# Nanobody design against a DUF2442 domain-containing protein

The target is a DUF2442 domain-containing protein from Gammaproteobacteria.

Target sequence: MKLQAFEHKKQYVFVLEFEDHSRVEADLSSLLADYVEPSAIKTAQIDPDWGCLMFKDGMVDIEPKTLYKFAMKNQ

Starting nanobody, numbered sequentially rather than by an antibody scheme: QVQLVESGGGLVQAGGSLRLSCAASGFISSTAVDGWYRQAPGKEREFVAAIDRAIGLRYYADSVKGRFTISRDNAKNTVYLQMNSLKPEDTAVYYCAVREGGGPVFEEDYDYWGQGTQVTVSS

Predicted structure:
Amino acid sequence: MKLQAFEHKKQYVFVLEFEDHSRVEADLSSLLADYVEPSAIKTAQIDPDWGCLMFKDGMVDIEPKTLYKFAMKNQ
Amino acid sequence: QVQLVESGGGLVQAGGSLRLSCAASGFISSTAVDGWYRQAPGKEREFVAAIDRAIGLRYYADSVKGRFTISRDNAKNTVYLQMNSLKPEDTAVYYCAVREGGGPVFEEDYDYWGQGTQVTVSS
């Protein structure tokens, strides 16, 4: 399940839109806080090949199917 | 008894690609961390990439980000390293490793290590 779009709200909170058109607001702090410092959150982007949410110019990413499961479980 | 076996190494031209596999035998927790390391002759072993099985977080060394991708097939109990845009500097023995405990993927306290597979990138 690839990520199609996102909107950063505040801190580690994102609105995520997946290829199935589901749209979910989720707090990603438990996934990201140890790897993405607050100043690096702005580096968020989607890898066009893998459809993964990535940070720090590709140094950190989250597997799309796992992000999807996390987002659906925590809504 | 957990054993890790790497495969897929070989000789490749600069700019080429290889896909390494690491097949695990035995039980490993679904919360484990899978990692790839490499060691070039005369150098210390260095971190390449890791994936946290539980949260799907992937972390890459600066020297390989954008070129290498770690992935996992849970059904086959196998972790992969897709290596694209290979450079002579990537020449090394590549090792897979698994840590049973969770925690940050950049910790080097891994429980199991493979025997290594040689990757040679010629100019």

All structures and binding outcomes described here come from computation, not from experiment.

## Step 1. Positions 55 and 59

Two CDR2 replacements, I to V at position 55 and Y to F at position 59, together have a negative predicted effect. In the starting design, I55 rests against target L31 and Y59 against target M59 and V60. The variant has no reliable modelled placement, and the loss cannot be assigned to either replacement.

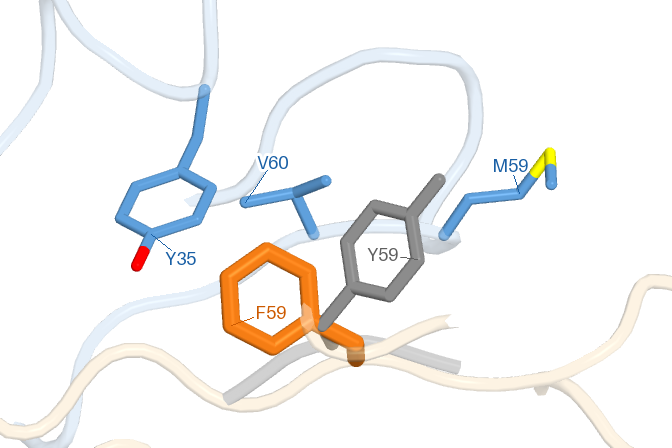
Y to F at position 59 near target Y35, M59 and V60, with the old side chain in gray, the new one in orange and target residues in blue. In every panel, a dashed line is a polar contact in that particular model; the description keeps to bonds found in a majority of the models.

## Step 2. Position 55

With I to Y at position 55, computed binding goes down sharply. The model yields no dependable complex, so new contacts cannot be described. An aromatic ring may be too bulky for the space beside target L31.

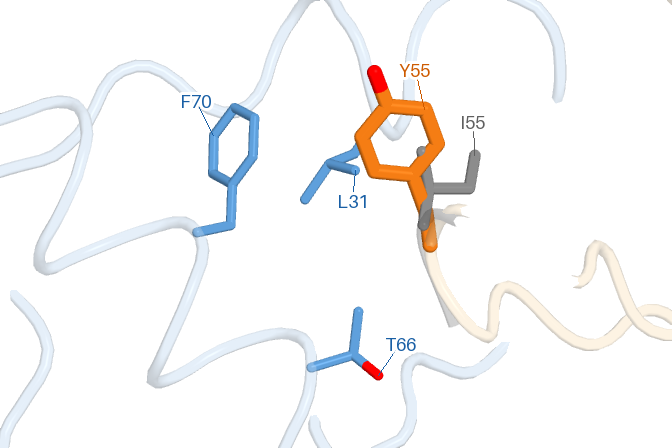
I to Y at position 55, with target L31, T66 and F70.

## Step 3. Position 105

V to M at position 105, in CDR3, comes out behind in the prediction. Methionine still lies against target Y35 but lacks the hydrogen bond that the valine backbone made to it. Binder F106 also loses touch with Y35, and new packing between binder Y60 and target M59 apparently does not compensate.

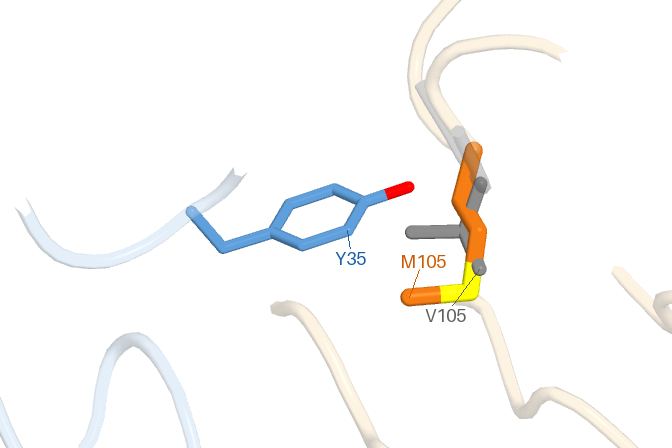
V to M at position 105, with target Y35.

## Step 4. Position 55

I to T at position 55 is expected to enhance affinity, and this variant becomes the baseline. Threonine keeps the contact with target L31, while binder Y60 gains packing against target M59. Threonine branches at the beta carbon like isoleucine but is smaller, which may suit a confined site.

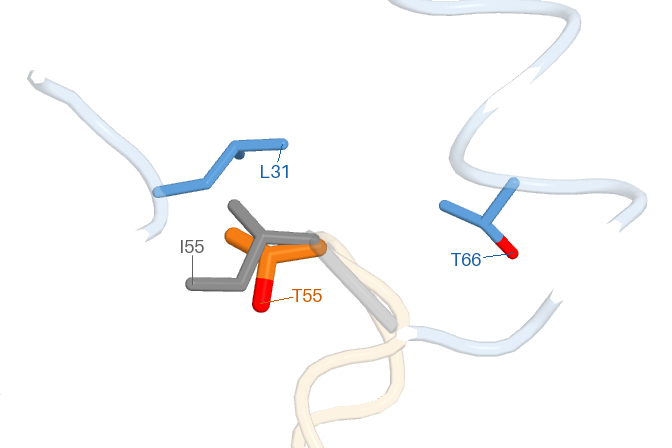
I to T at position 55, with target L31 and T66.

## Step 5. Position 56

Predicted affinity is much lower after G to N at position 56 in CDR2. The glycine forms a main-chain hydrogen bond with the backbone of target E63, whereas the asparagine variant cannot be placed with confidence. This close approach may depend on glycine's flexibility or its lack of a side chain.

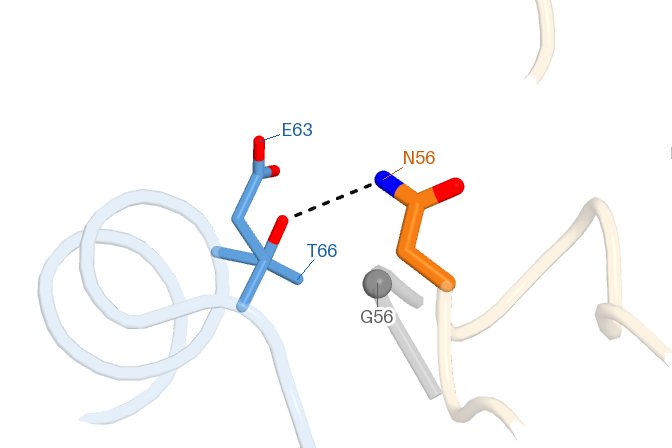
G to N at position 56, with target E63 and T66.

## Step 6. Positions 57 and 105

For L to I at position 57 combined with V to A at position 105, the predicted effect is positive, and both enter the baseline. L57 touched target Y35 and V60; I57 instead meets L31, Y35 and I62, a hydrophobic group well suited to a branched aliphatic side chain. A105 gives up the valine's hydrogen bond and packing with Y35 and has no consistent partner.

The surrounding contacts also shift. Binder D52 now packs and hydrogen bonds with target Y35, and binder I51 reaches target E63. Binder Y59 leaves target M59 and V60, and binder Y60 no longer packs against M59. The gain may reflect this rearrangement, but neither replacement can be credited alone.

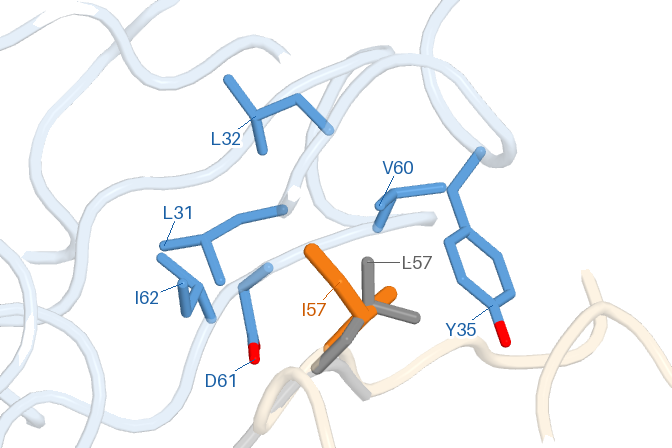
L to I at position 57, with target L31, L32, Y35, V60, D61 and I62.

## Step 7. Positions 52 and 104

D to L at position 52 in CDR2, together with P to R at position 104 in CDR3, comes out far behind in the prediction. L52 still touches target Y35, but its nonpolar side chain cannot supply the aspartate's hydrogen bond. R104 exchanges the proline's packing on target D34 and Y35 for a hydrogen bond to the D34 backbone, and binder I51 loses target E63. Both replacements weaken the modelled hold on Y35, though their shares of the loss are unknown.

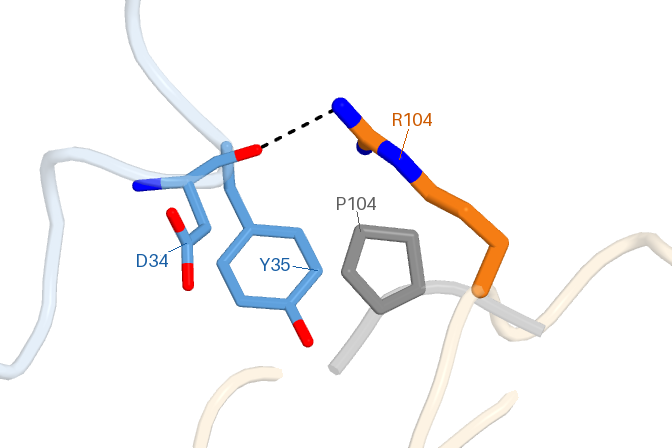
P to R at position 104, with target D34 and Y35.

## Step 8. Positions 58 and 59

Pairing R to I at position 58 with Y to D at position 59 is expected to reduce affinity greatly. In the baseline, R58 forms a salt bridge and a backbone hydrogen bond with target D61 and packs against D61 and E63, while Y59 lies against target Y35. No credible binding arrangement emerges for the variant. Removing a positive charge and adding a negative one near acidic target residues is a plausible cause.

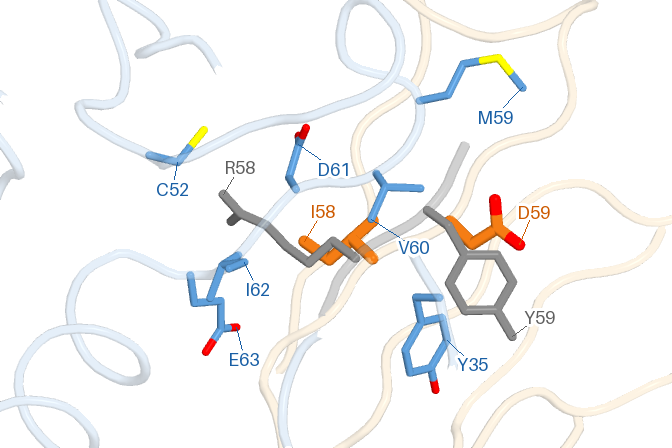
R to I at position 58 and Y to D at position 59, with target Y35, C52 and M59 through E63.

## Step 9. Position 104

Computed binding goes down steeply with P to L at position 104. Leucine retains the proline's contact with target Y35 but not with D34, and framework residue K65 of the binder stops packing against target D57. Since arginine here also featured in a large loss, proline's compact, rigid ring may help shape CDR3 against this target loop.

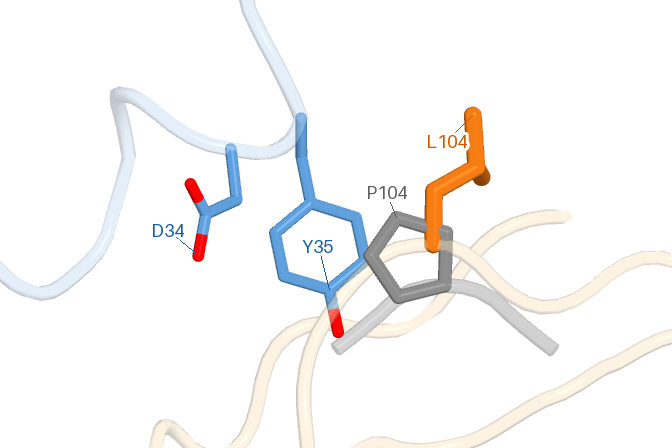
P to L at position 104, with target D34 and Y35.

## Step 10. Position 58

The predicted effect of R to H at position 58 is negative. Histidine preserves the backbone bond to target D61 and both packs and hydrogen bonds with D61 and E63, but the salt bridge disappears. Binder I57 and Y59 gain contact with target V60, and Y59 with M59, while binder I51, I57 and P104 lose target E63, L31 and Y35, respectively. A mostly neutral histidine seems a poor substitute for a full positive charge beside these carboxylates.

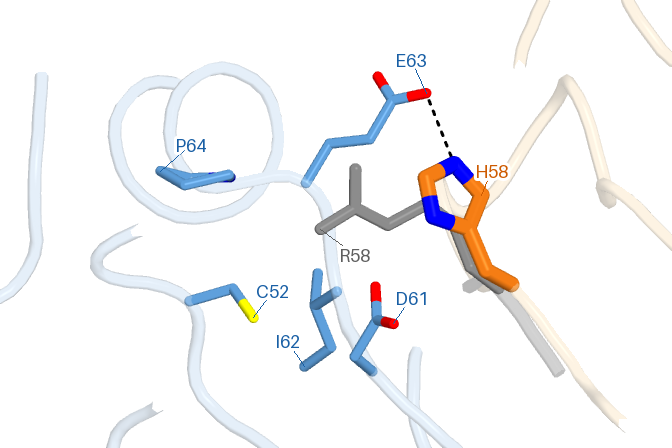
R to H at position 58, with target C52, D61, I62, E63 and P64.

## Step 11. Position 55

T to I at position 55 restores the starting residue, and predicted affinity is lower. Isoleucine touches target Y35 as well as L31, so the extra contact brings no benefit. As in step 4, the smaller side chain appears to fit better.

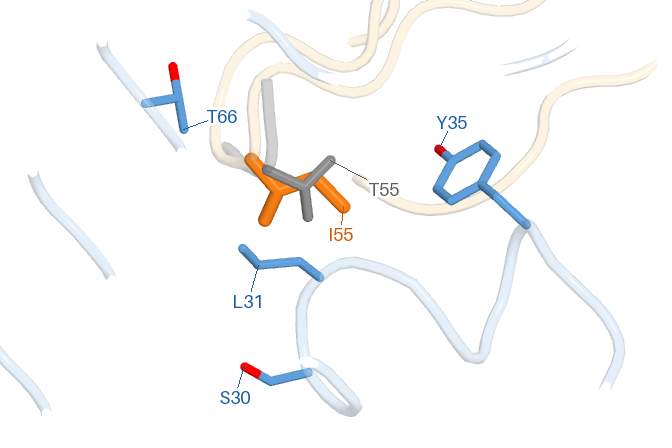
T to I at position 55, with target S30, L31, Y35 and T66.

## Step 12. Positions 55 and 59

When T to S at position 55 accompanies Y to F at position 59, computed binding goes down markedly. Lacking threonine's methyl group, serine only grazes target L31, Y35, I62 and T66. F59, without the tyrosine hydroxyl, packs against target V60 instead of Y35. Either change could account for the loss.

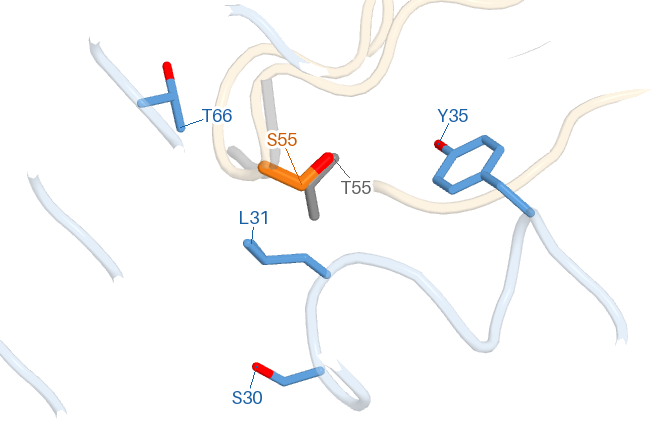
T to S at position 55, with target S30, L31, Y35 and T66.

## Step 13. Positions 55 and 56

The combination of T to S at position 55 and G to Q at position 56 has a strongly negative predicted effect. Serine again makes only glancing contacts in place of packing on target L31. Q56 reaches target T66 but lacks the glycine's backbone bond to E63, and binder I51 also loses E63. This agrees with the apparent need for glycine in step 5, although serine may contribute too.

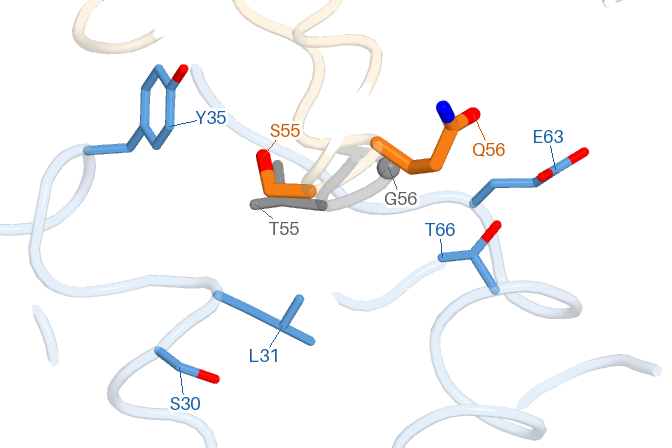
G to Q at position 56 and T to S at position 55, with target S30, L31, Y35, E63 and T66.

## Step 14. Position 103

G to S at position 103 in CDR3 is expected to reduce affinity. The glycine backbone hydrogen bonds to target Y35, which serine merely brushes. Binder Y59 also moves from Y35 to target M59 and V60, and binder K65 gains a hydrogen bond to the backbone of target K56. Even a small side chain here may disturb the fit around Y35.

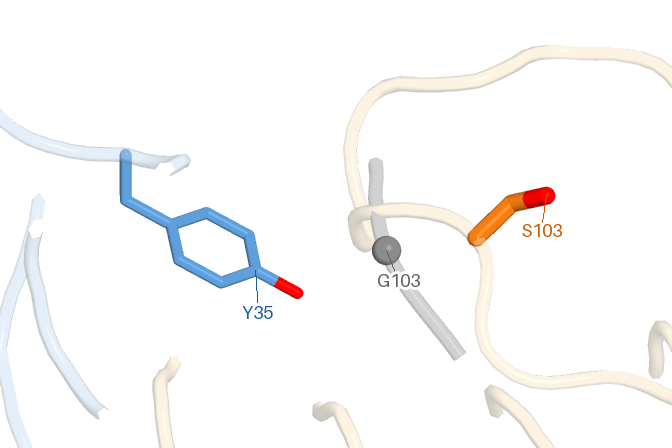
G to S at position 103, with target Y35.

## Step 15. Position 55

T to V at position 55 comes out ahead in the prediction and is carried into the baseline. Both residues pack against target L31, with no contact changes elsewhere. Valine has nearly the same shape as threonine but carries a methyl in place of the hydroxyl, probably a better match for leucine. Valine was also present in the unfavorable pair of step 1, but alongside F59 and in a different background.

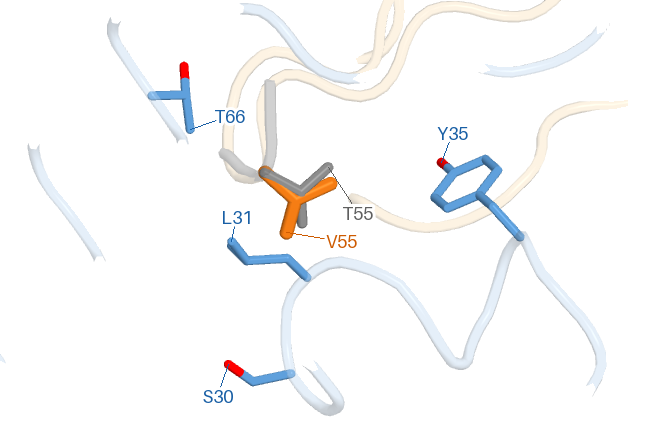
T to V at position 55, with target S30, L31, Y35 and T66.

## Step 16. Position 55

After V to F at position 55, predicted affinity is far lower. Phenylalanine still contacts target L31, so the contacts alone do not explain the drop. Taken with the tyrosine result, it suggests that an aromatic ring is too large here.

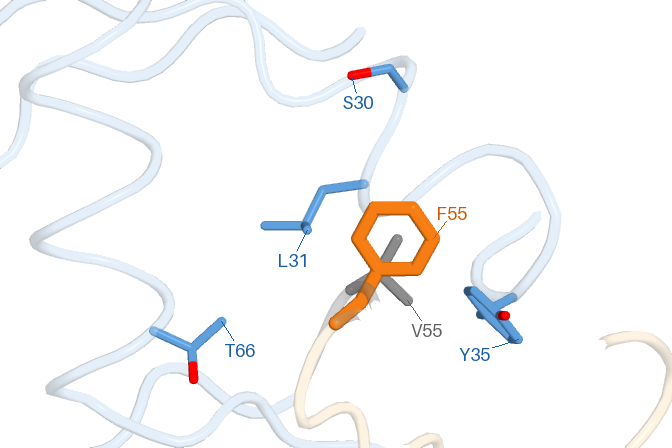
V to F at position 55, with target S30, L31, Y35 and T66.

## Step 17. Position 59

Y to R at position 59 leaves computed binding essentially unchanged, and the baseline keeps tyrosine. Arginine takes over the packing on target Y35, binder D62 gains contact with target M59, and binder K65 hydrogen bonds to the backbone of target D57. An aromatic ring therefore seems dispensable at this position.

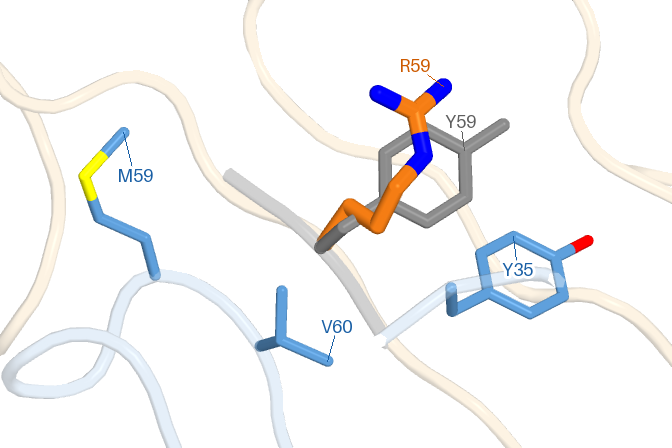
Y to R at position 59, with target Y35, M59 and V60.

## Step 18. Position 51

The predicted effect of I to F at position 51 in CDR2 is neutral, and isoleucine is retained. Either side chain rests against target E63. Binder I57 trades target L31 for V60, and binder R58 loses its packing on E63, without apparent net cost.

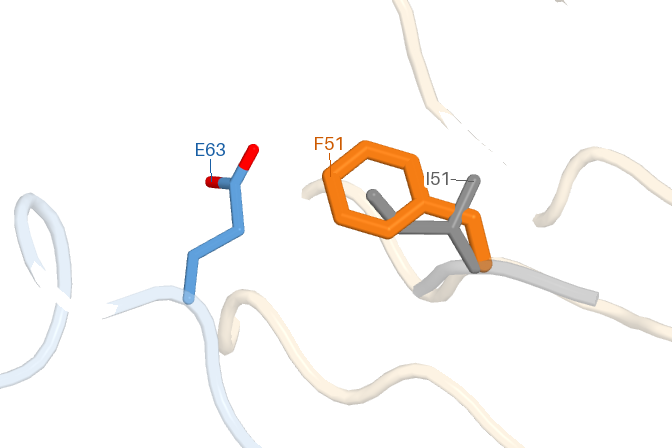
I to F at position 51, with target E63.

## Final design and target preferences

The best design is the baseline from step 15. It carries I to V at position 55, L to I at position 57 and V to A at position 105. Its interface is modelled with confidence, and its predicted affinity is much higher than that of the starting nanobody.

Final sequence: QVQLVESGGGLVQAGGSLRLSCAASGFISSTAVDGWYRQAPGKEREFVAAIDRAVGIRYYADSVKGRFTISRDNAKNTVYLQMNSLKPEDTAVYYCAVREGGGPAFEEDYDYWGQGTQVTVSS

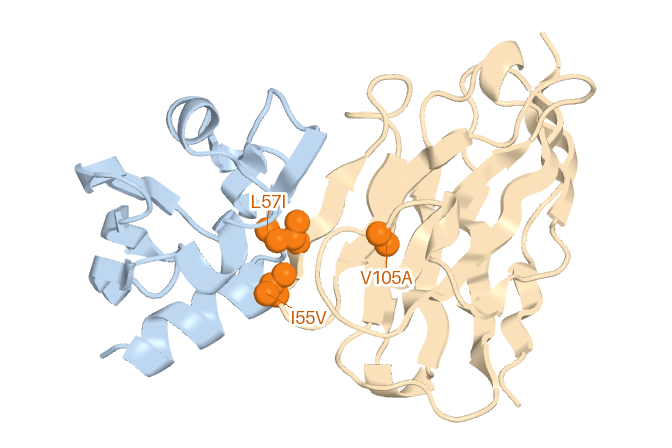
The whole final complex, with the target in pale blue, the binder in pale orange and side chains that differ from the start as orange spheres.

The predictions favor a binder that pairs its backbone with the target segment from M59 to E63. Binder G56, R58 and Y60 bond to target E63, D61 and M59, respectively, with glycine preferred at 56 and a positive charge at 58 to meet D61. In the framework, binder K65 forms a salt bridge with target D57 and binder T69 rests on target W50, though neither was varied.

Beside target L31, the predictions favor a small, branched, nonpolar residue at binder position 55: valine over threonine, and threonine over isoleucine. Binder I57, adopted together with A105, covers target L31, Y35 and I62. Target Y35 is also held by hydrogen bonds from binder D52 and the G103 backbone, and by packing from P104 and Y59. Binder position 59 tolerates arginine, and position 51 phenylalanine.

The predictions disfavor aromatic rings at binder position 55, added side chains at 56 or 103, loss of the charge at 58, loss of the proline at 104 and methionine at 105. Leucine at 52, serine at 55 and phenylalanine or aspartate at 59 also warrant caution, although they were tested only in combinations.